Sequence changes in a minibinder against a bacterial DUF4019 domain

The starting design was a 73-residue minibinder modelled against a bacterial DUF4019 domain-containing protein. Everything described here, structures and outcomes alike, is a computational prediction, and nothing was measured in an assay.

Target: MTVPSLRVSLMTSSLAACLAAALAAQAPVDTAAALRTADTVAHAWLALVDKGEIAKSWDEAALSFQLAVTKTKWTQLVVSARGPFEPFGARHQILARYTTDPPNAPPGQYVLLQYKTDVSGGRQVVETVVPTLDGKRGWRISGYFVRLEQ

Starting design: MVSEEEVIRFLKELGKHAKLVLNNSALWMIKEEFKERIPDPEEARRYFKILERIYEKNKGKKSPSAFLAKFFQ

Predicted starting complex, target first:
């Protein structure tokens, strides 16, 4: 008398993990809180740049920022982009946008902020800053753009 | 009809007065500049759609960042 062997399939555990990840990705987002936190993080980060702590601003940026530009190149860009306008002064938020699907970037949480910023010589510039939720590190800067007010 | 040449000319003019960190947020930041400088929302969208097409053609080893660098650095 022979007893057939039974093999237990282990394939069911991977489906449960996928569903849990999908449900977490669909959790409600408090957009107002994200916009407030992004504004706070942007001001703190810009204060580093304003004080000349450029290396630290790179260290505290999002991974995507750090992968796109070396610390040395970032320092060169800051000098060239901001040097003619220093010192940077008061900032007034003029735009705040939230998205999970920005052009040509992975899905996630992103905020685009624009500030009208007082600079030398009675001039103003527009600074655009893009905080993103950078995993467990929290909100970090993933983009910076500066231009003269027009 | 908006052409690639017109979009490139627009980027050259914008870059005379702007500096940009070249990363995955770059296109969204430029999109907001298009919306600000082009009063007709439909035309601004057409300009940006063409920019996205140019950007996709330059995607690869260095192409997205190197392409935009010509205008902003």
């Amino acid at each position: 008398m022979t007893v057939p062997s039974l093999r237990v399939s282990l394939m069911t555990s991977s489906l449960a993990a996928c569903l849990a990840a999908a449900l977490a990705a669909q959790a409600p987002v408090d957009t107002a809180a994200a916009l407030r936190t992004a504004d706070t993080v942007a001001h703190a980060w810009l204060a580093l740049v304003d004080k000349g702590e450029i290396a630290k601003s790179w260290d505290e940026a999002a991974l995507s920022f750090q992968l796109a530009v070396t610390k040395t190149k970032w320092t060169q860009l800051v000098v060239s982009a901001r040097g003619p306008f220093e010192p940077f002064g008061a900032r007034h938020q003029i735009l705040a946008r939230y998205t999970t699907d920005p052009p040509n970037a992975p899905p996630g949480q992103y905020v685009l902020l624009q500030y009208k910023t007082d600079v030398s010589g009675g001039r103003q510039v527009v600074e655009t800053v893009v905080p993103t939720l950078d995993g467990k590190r929290g909100w970090r800067i993933s983009g910076y753009f500066v231009r003269l007010e027009q | 009809m908006v052409s690639e040449e017109e979009v490139i000319r627009f980027l050259k003019e914008l870059g005379k007065h702007a500096k940009l960190v070249l990363n995955n947020s770059a296109l969204w930041m430029i999109k907001e500049e298009f919306k600000e400088r082009i009063p007709d929302p439909e035309e601004a969208r057409r300009y940006f759609k063409i920019l996205e097409r140019i950007y996709e053609k330059n995607k690869g080893k260095k192409s997205p960042s190197a392409f935009l660098a010509k205008f902003f650095q």

The binder's short strand paired with the target's strand at Y144 and V146. Its second helix lay across the target's sheet, with W28 among the target's P102, P103, Y110 and L112, and with E33 and E36 forming salt bridges to the target's R147. Each candidate was compared with its parent, the best design up to that point.

Candidate 1 replaced E with I at position 36 and Q with R at 73, and computed binding went down. Isoleucine gave up the salt bridge to the target's R147, while R73 lost glutamine's contact with the target's L77. Either could have mattered, and neither replacement was kept.

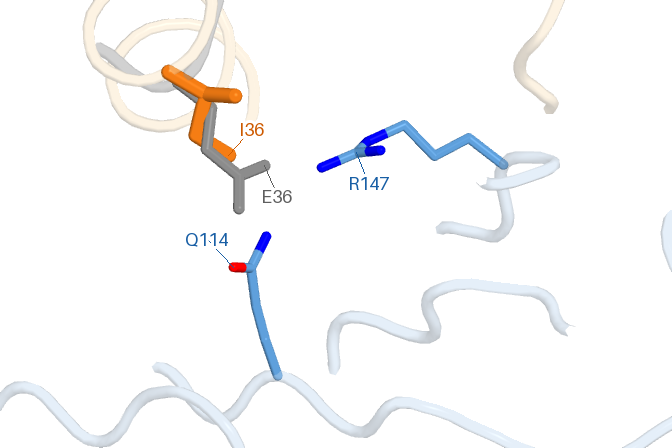
E to I at position 36 near target Q114 and R147, with the old side chain gray, the new one orange and target residues blue. Each close-up shows one of several predicted models, with close polar atoms joined by dashes; some don't hold up in repeat predictions, and the text doesn't count them.

Candidate 2, S to P at position 25 and W to E at 28, brought a large predicted loss and was discarded. No reliable bound arrangement emerged. Plausibly, glutamate could not replace tryptophan's broad nonpolar surface, and proline lacked serine's hydroxyl for bonding to the target's S142.

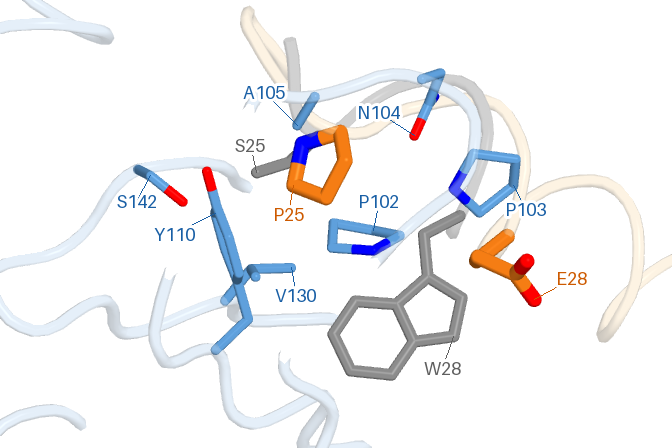
W to E at 28 and S to P at 25, with target P102, P103, Y110 and S142.

Candidate 3 combined H to E at position 17, N to A at 24 and K to R at 57. The predicted effect was positive, making it the parent. E17 kept the backbone hydrogen bond to the target's L148 and added a hydrogen bond to Q150, a possible source of the gain. A24 only grazed the target, and position 57 had no lasting contact before or after.

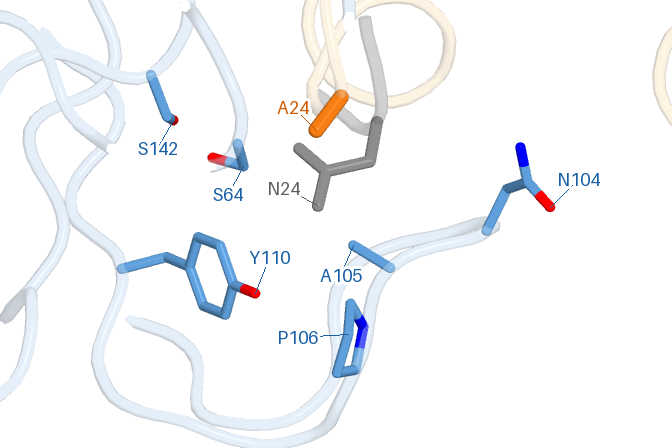
N to A at 24, with target S64, N104 and A105.

Candidate 4 changed E to L at position 17, A to P at 24 and Q to R at 73. Computed binding fell, so the parent stayed. Leucine rested against the target's Q150 but could not hydrogen-bond through its side chain, and R73 again lost the target's L77. Proline's packing against target S64 and A105 apparently did not compensate.

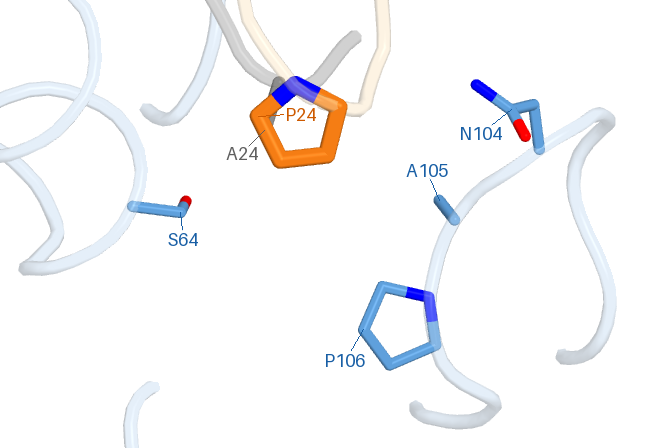
A to P at 24, with target S64, A105 and P106.

Candidate 5, K to E at position 31 and F to M at 34, gave a predicted gain and became the parent. The contacts did not explain it: position 31 still only brushed the target's P103, position 34 stayed off the interface, and the binder's E17 lost its bond to Q150.

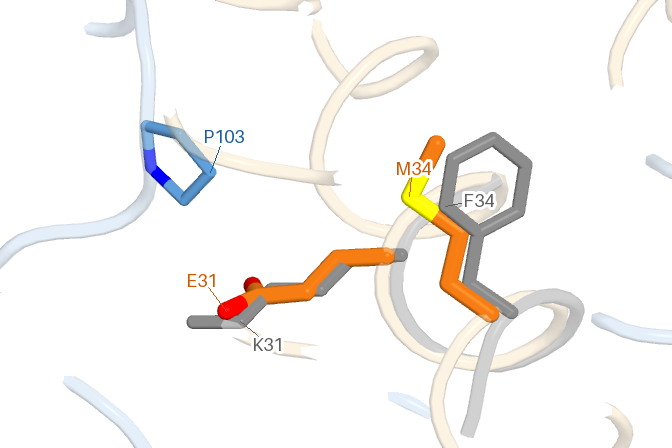
K to E at 31 and F to M at 34, with target P103.

With K to R at position 19 and W to E at 28, candidate 6 had a strongly negative predicted effect and was dropped. R19 reproduced lysine's contacts. E28 hydrogen-bonded to the target's T99 but lost P102, Y110 and V130, among others, suggesting that this largely nonpolar patch needed a big ring.

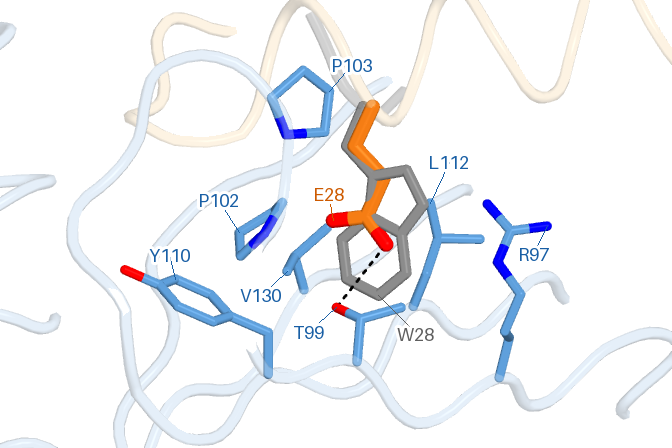
W to E at 28, with target T99, P102, P103, Y110 and L112.

Candidate 7 changed A to N at position 24 and S to L at 25. Computed binding declined, and both were set aside. N24 loosened the contact with the target's S64. L25 reached target P102 and Y110 but surrendered the hydrogen bond to S142, and may have been too bulky for this loop.

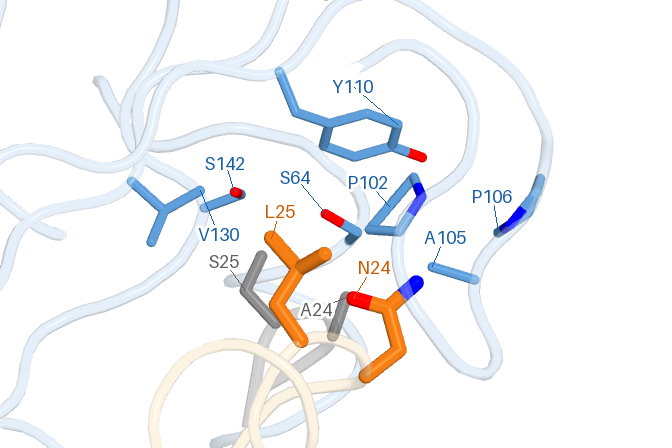
S to L at 25 and A to N at 24, with target S64, Y110 and S142.

For candidate 8, L to M at position 20 and E to T at 31, the result was a predicted loss, leaving the parent in place. Methionine lay against the target's F145 as leucine had, and T31 lost only a glancing touch on its P103, so the contacts offered little explanation.

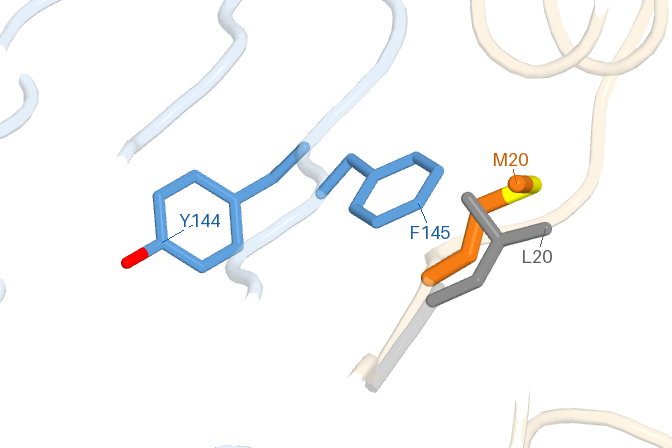
L to M at 20, with target Y144 and F145.

Candidate 9 replaced L with Q at position 27 and E with F at 36. Computed binding dropped sharply, and neither was retained. Q27 still met the target's P103 and N104, though with a more polar side chain. F36 leaned on the target's R147 without balancing its charge, which again suggested a role for that salt bridge.

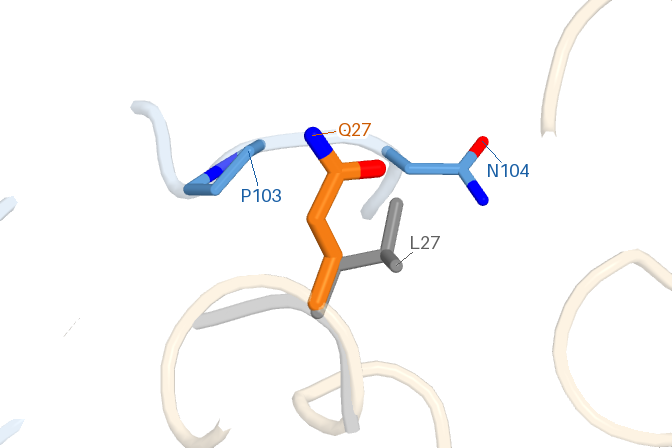
L to Q at 27, with target P103 and N104.

Candidate 10 carried K to N at position 19, V to F at 21 and K to R at 59. The predicted effect was negative, and the parent stood. N19 preserved lysine's contacts, and R59 hydrogen-bonded to the target's N104. F21 left the target's F65 for V78 and A81, perhaps because the ring fitted poorly where valine had sat.

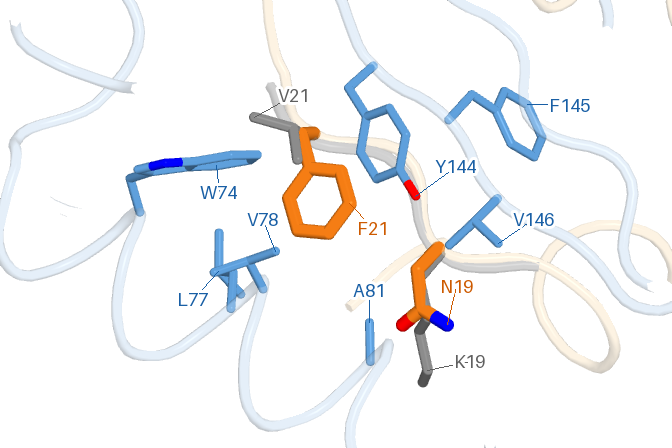
V to F at 21 and K to N at 19, with target W74, V78, A81 and Y144.

Candidate 11, L to Q at position 14 and E to Y at 33, was dropped after a large predicted loss. Polar Q14 no longer rested on the target's F145. Y33 still touched target F145 and R147 but could not form glutamate's salt bridge.

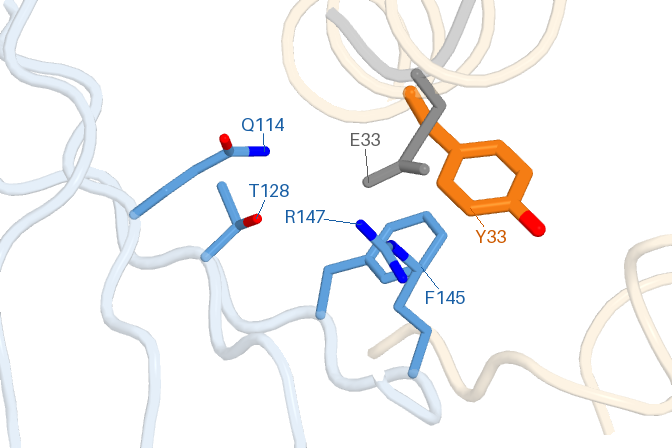
E to Y at 33, with target F145 and R147.

In candidate 12, M to Q at position 29 and E to K at 32, computed binding went far down, so the parent remained. Q29 lost methionine's reach to the target's G143 and Y144. K32 removed the salt bridge to the target's R97 and put a positive charge in its place, a likely additional cost.

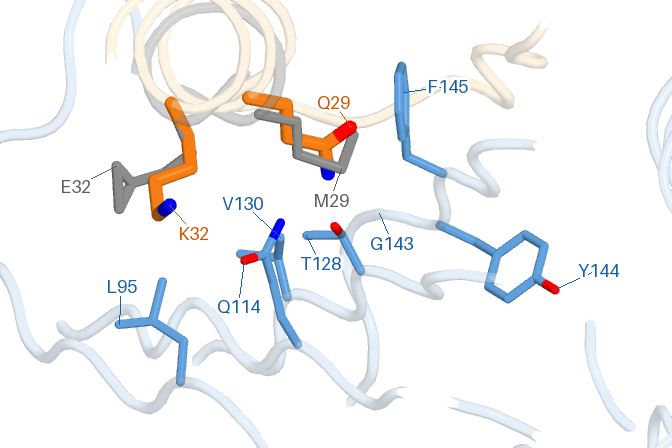
M to Q at 29 and E to K at 32, with target L95, V130, G143 and Y144.

Candidate 13 changed N to G at position 23 and S to A at 25. Computed binding went up, and it became the parent. Both smaller residues only skimmed the target, and serine's bond to target S142 disappeared, while the binder's E33 gained one to target Q114. A less crowded, more flexible loop may have helped the neighbouring segments settle.

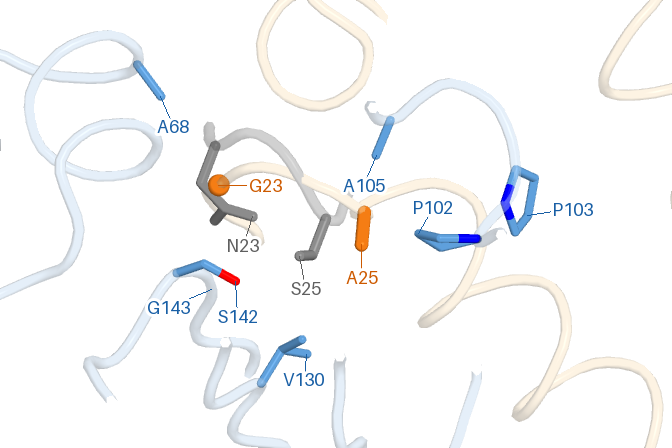
N to G at 23 and S to A at 25, with target V130, S142 and G143.

Candidate 14, A to Y at position 25 and E to Q at 56, showed a predicted loss and was not kept. Tyrosine pressed against target A105, Y110 and S142, but the binder's W28 lost the target's R97 and its Y55 lost N104. Position 56 remained peripheral, so bulk at 25 was again the likelier cause.

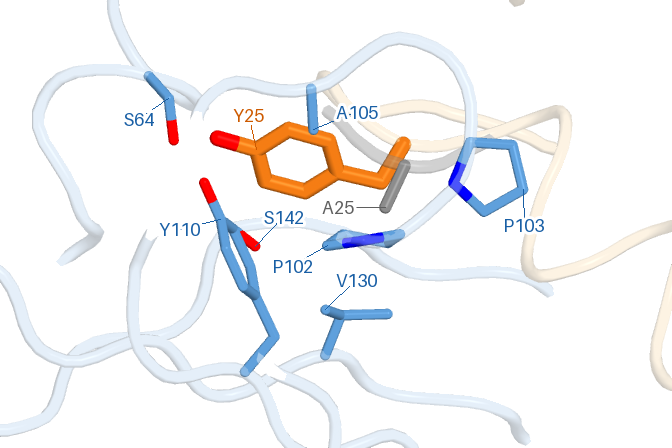
A to Y at 25, with target A105, Y110 and S142.

Candidate 15 brought together I to L at position 54, E to R at 56 and S to T at 63. Its predicted effect was positive, and it took over as parent. None of the new residues held a contact with the target. The binder's I30 newly met the target's F145, so the benefit may have been indirect.

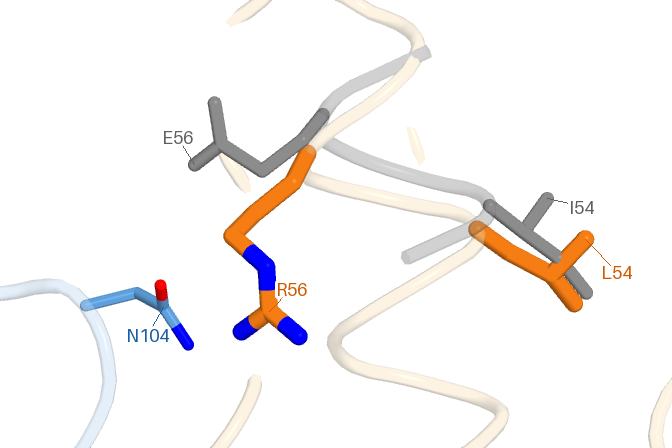
E to R at 56 and I to L at 54, with target N104.

Candidate 16 replaced L with A at position 14 and E with Q at 33, for a steep predicted loss, and was discarded. Alanine fell short of the target's F145. Q33 traded the salt bridge to target R147 for a hydrogen bond and lost the bond to Q114. As in candidate 11, the two positions changed together, so their effects could not be separated.

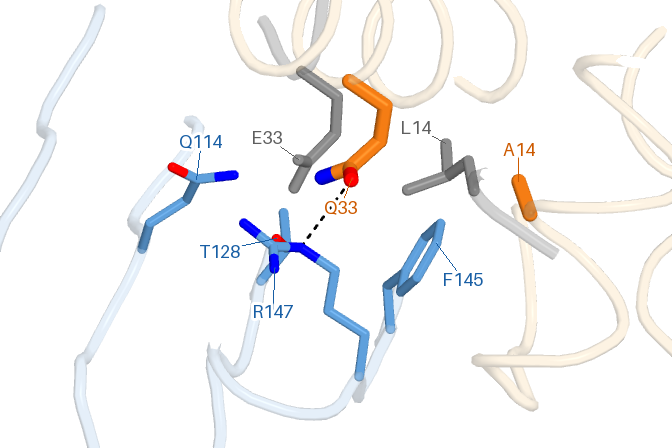
E to Q at 33 and L to A at 14, with target Q114, F145 and R147.

The best design was candidate 15, which also carried the replacements from candidates 3, 5 and 13. Its computed binding was far above that of the start, with a confidently modelled interface.

Final design: MVSEEEVIRFLKELGKEAKLVLGAAALWMIEEEMKERIPDPEEARRYFKILERLYRRNKGKKTPSAFLAKFFQ

Its strand sat differently from the start: L20 and L22 faced the target's W74 and L77, and V21 lay on the target's F145. The binder's E17 also formed a salt bridge to R147.

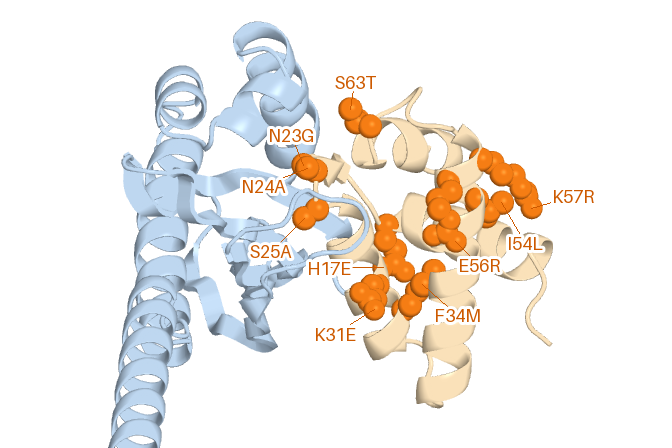
The final complex, with the target pale blue, the binder pale orange and side chains differing from the start as orange spheres.

The predictions favored a nonpolar binder strand at positions 20 to 22 paired with the target's Y144 to V146, tryptophan at 28 against the target's P102, P103 and Y110, and nonpolar side chains at 14 and 29 against its F145. They also favored glutamates at 17, 33 and 36 around the target's R147 and at 32 beside its R97, with small residues at 23 to 25. Since replacements always came in groups, these preferences were inferences. On that basis, the changes to avoid were removing those acidic charges, putting polar residues at 14 or 27 to 29, and adding bulk at 21 or 25, even where it made new contacts.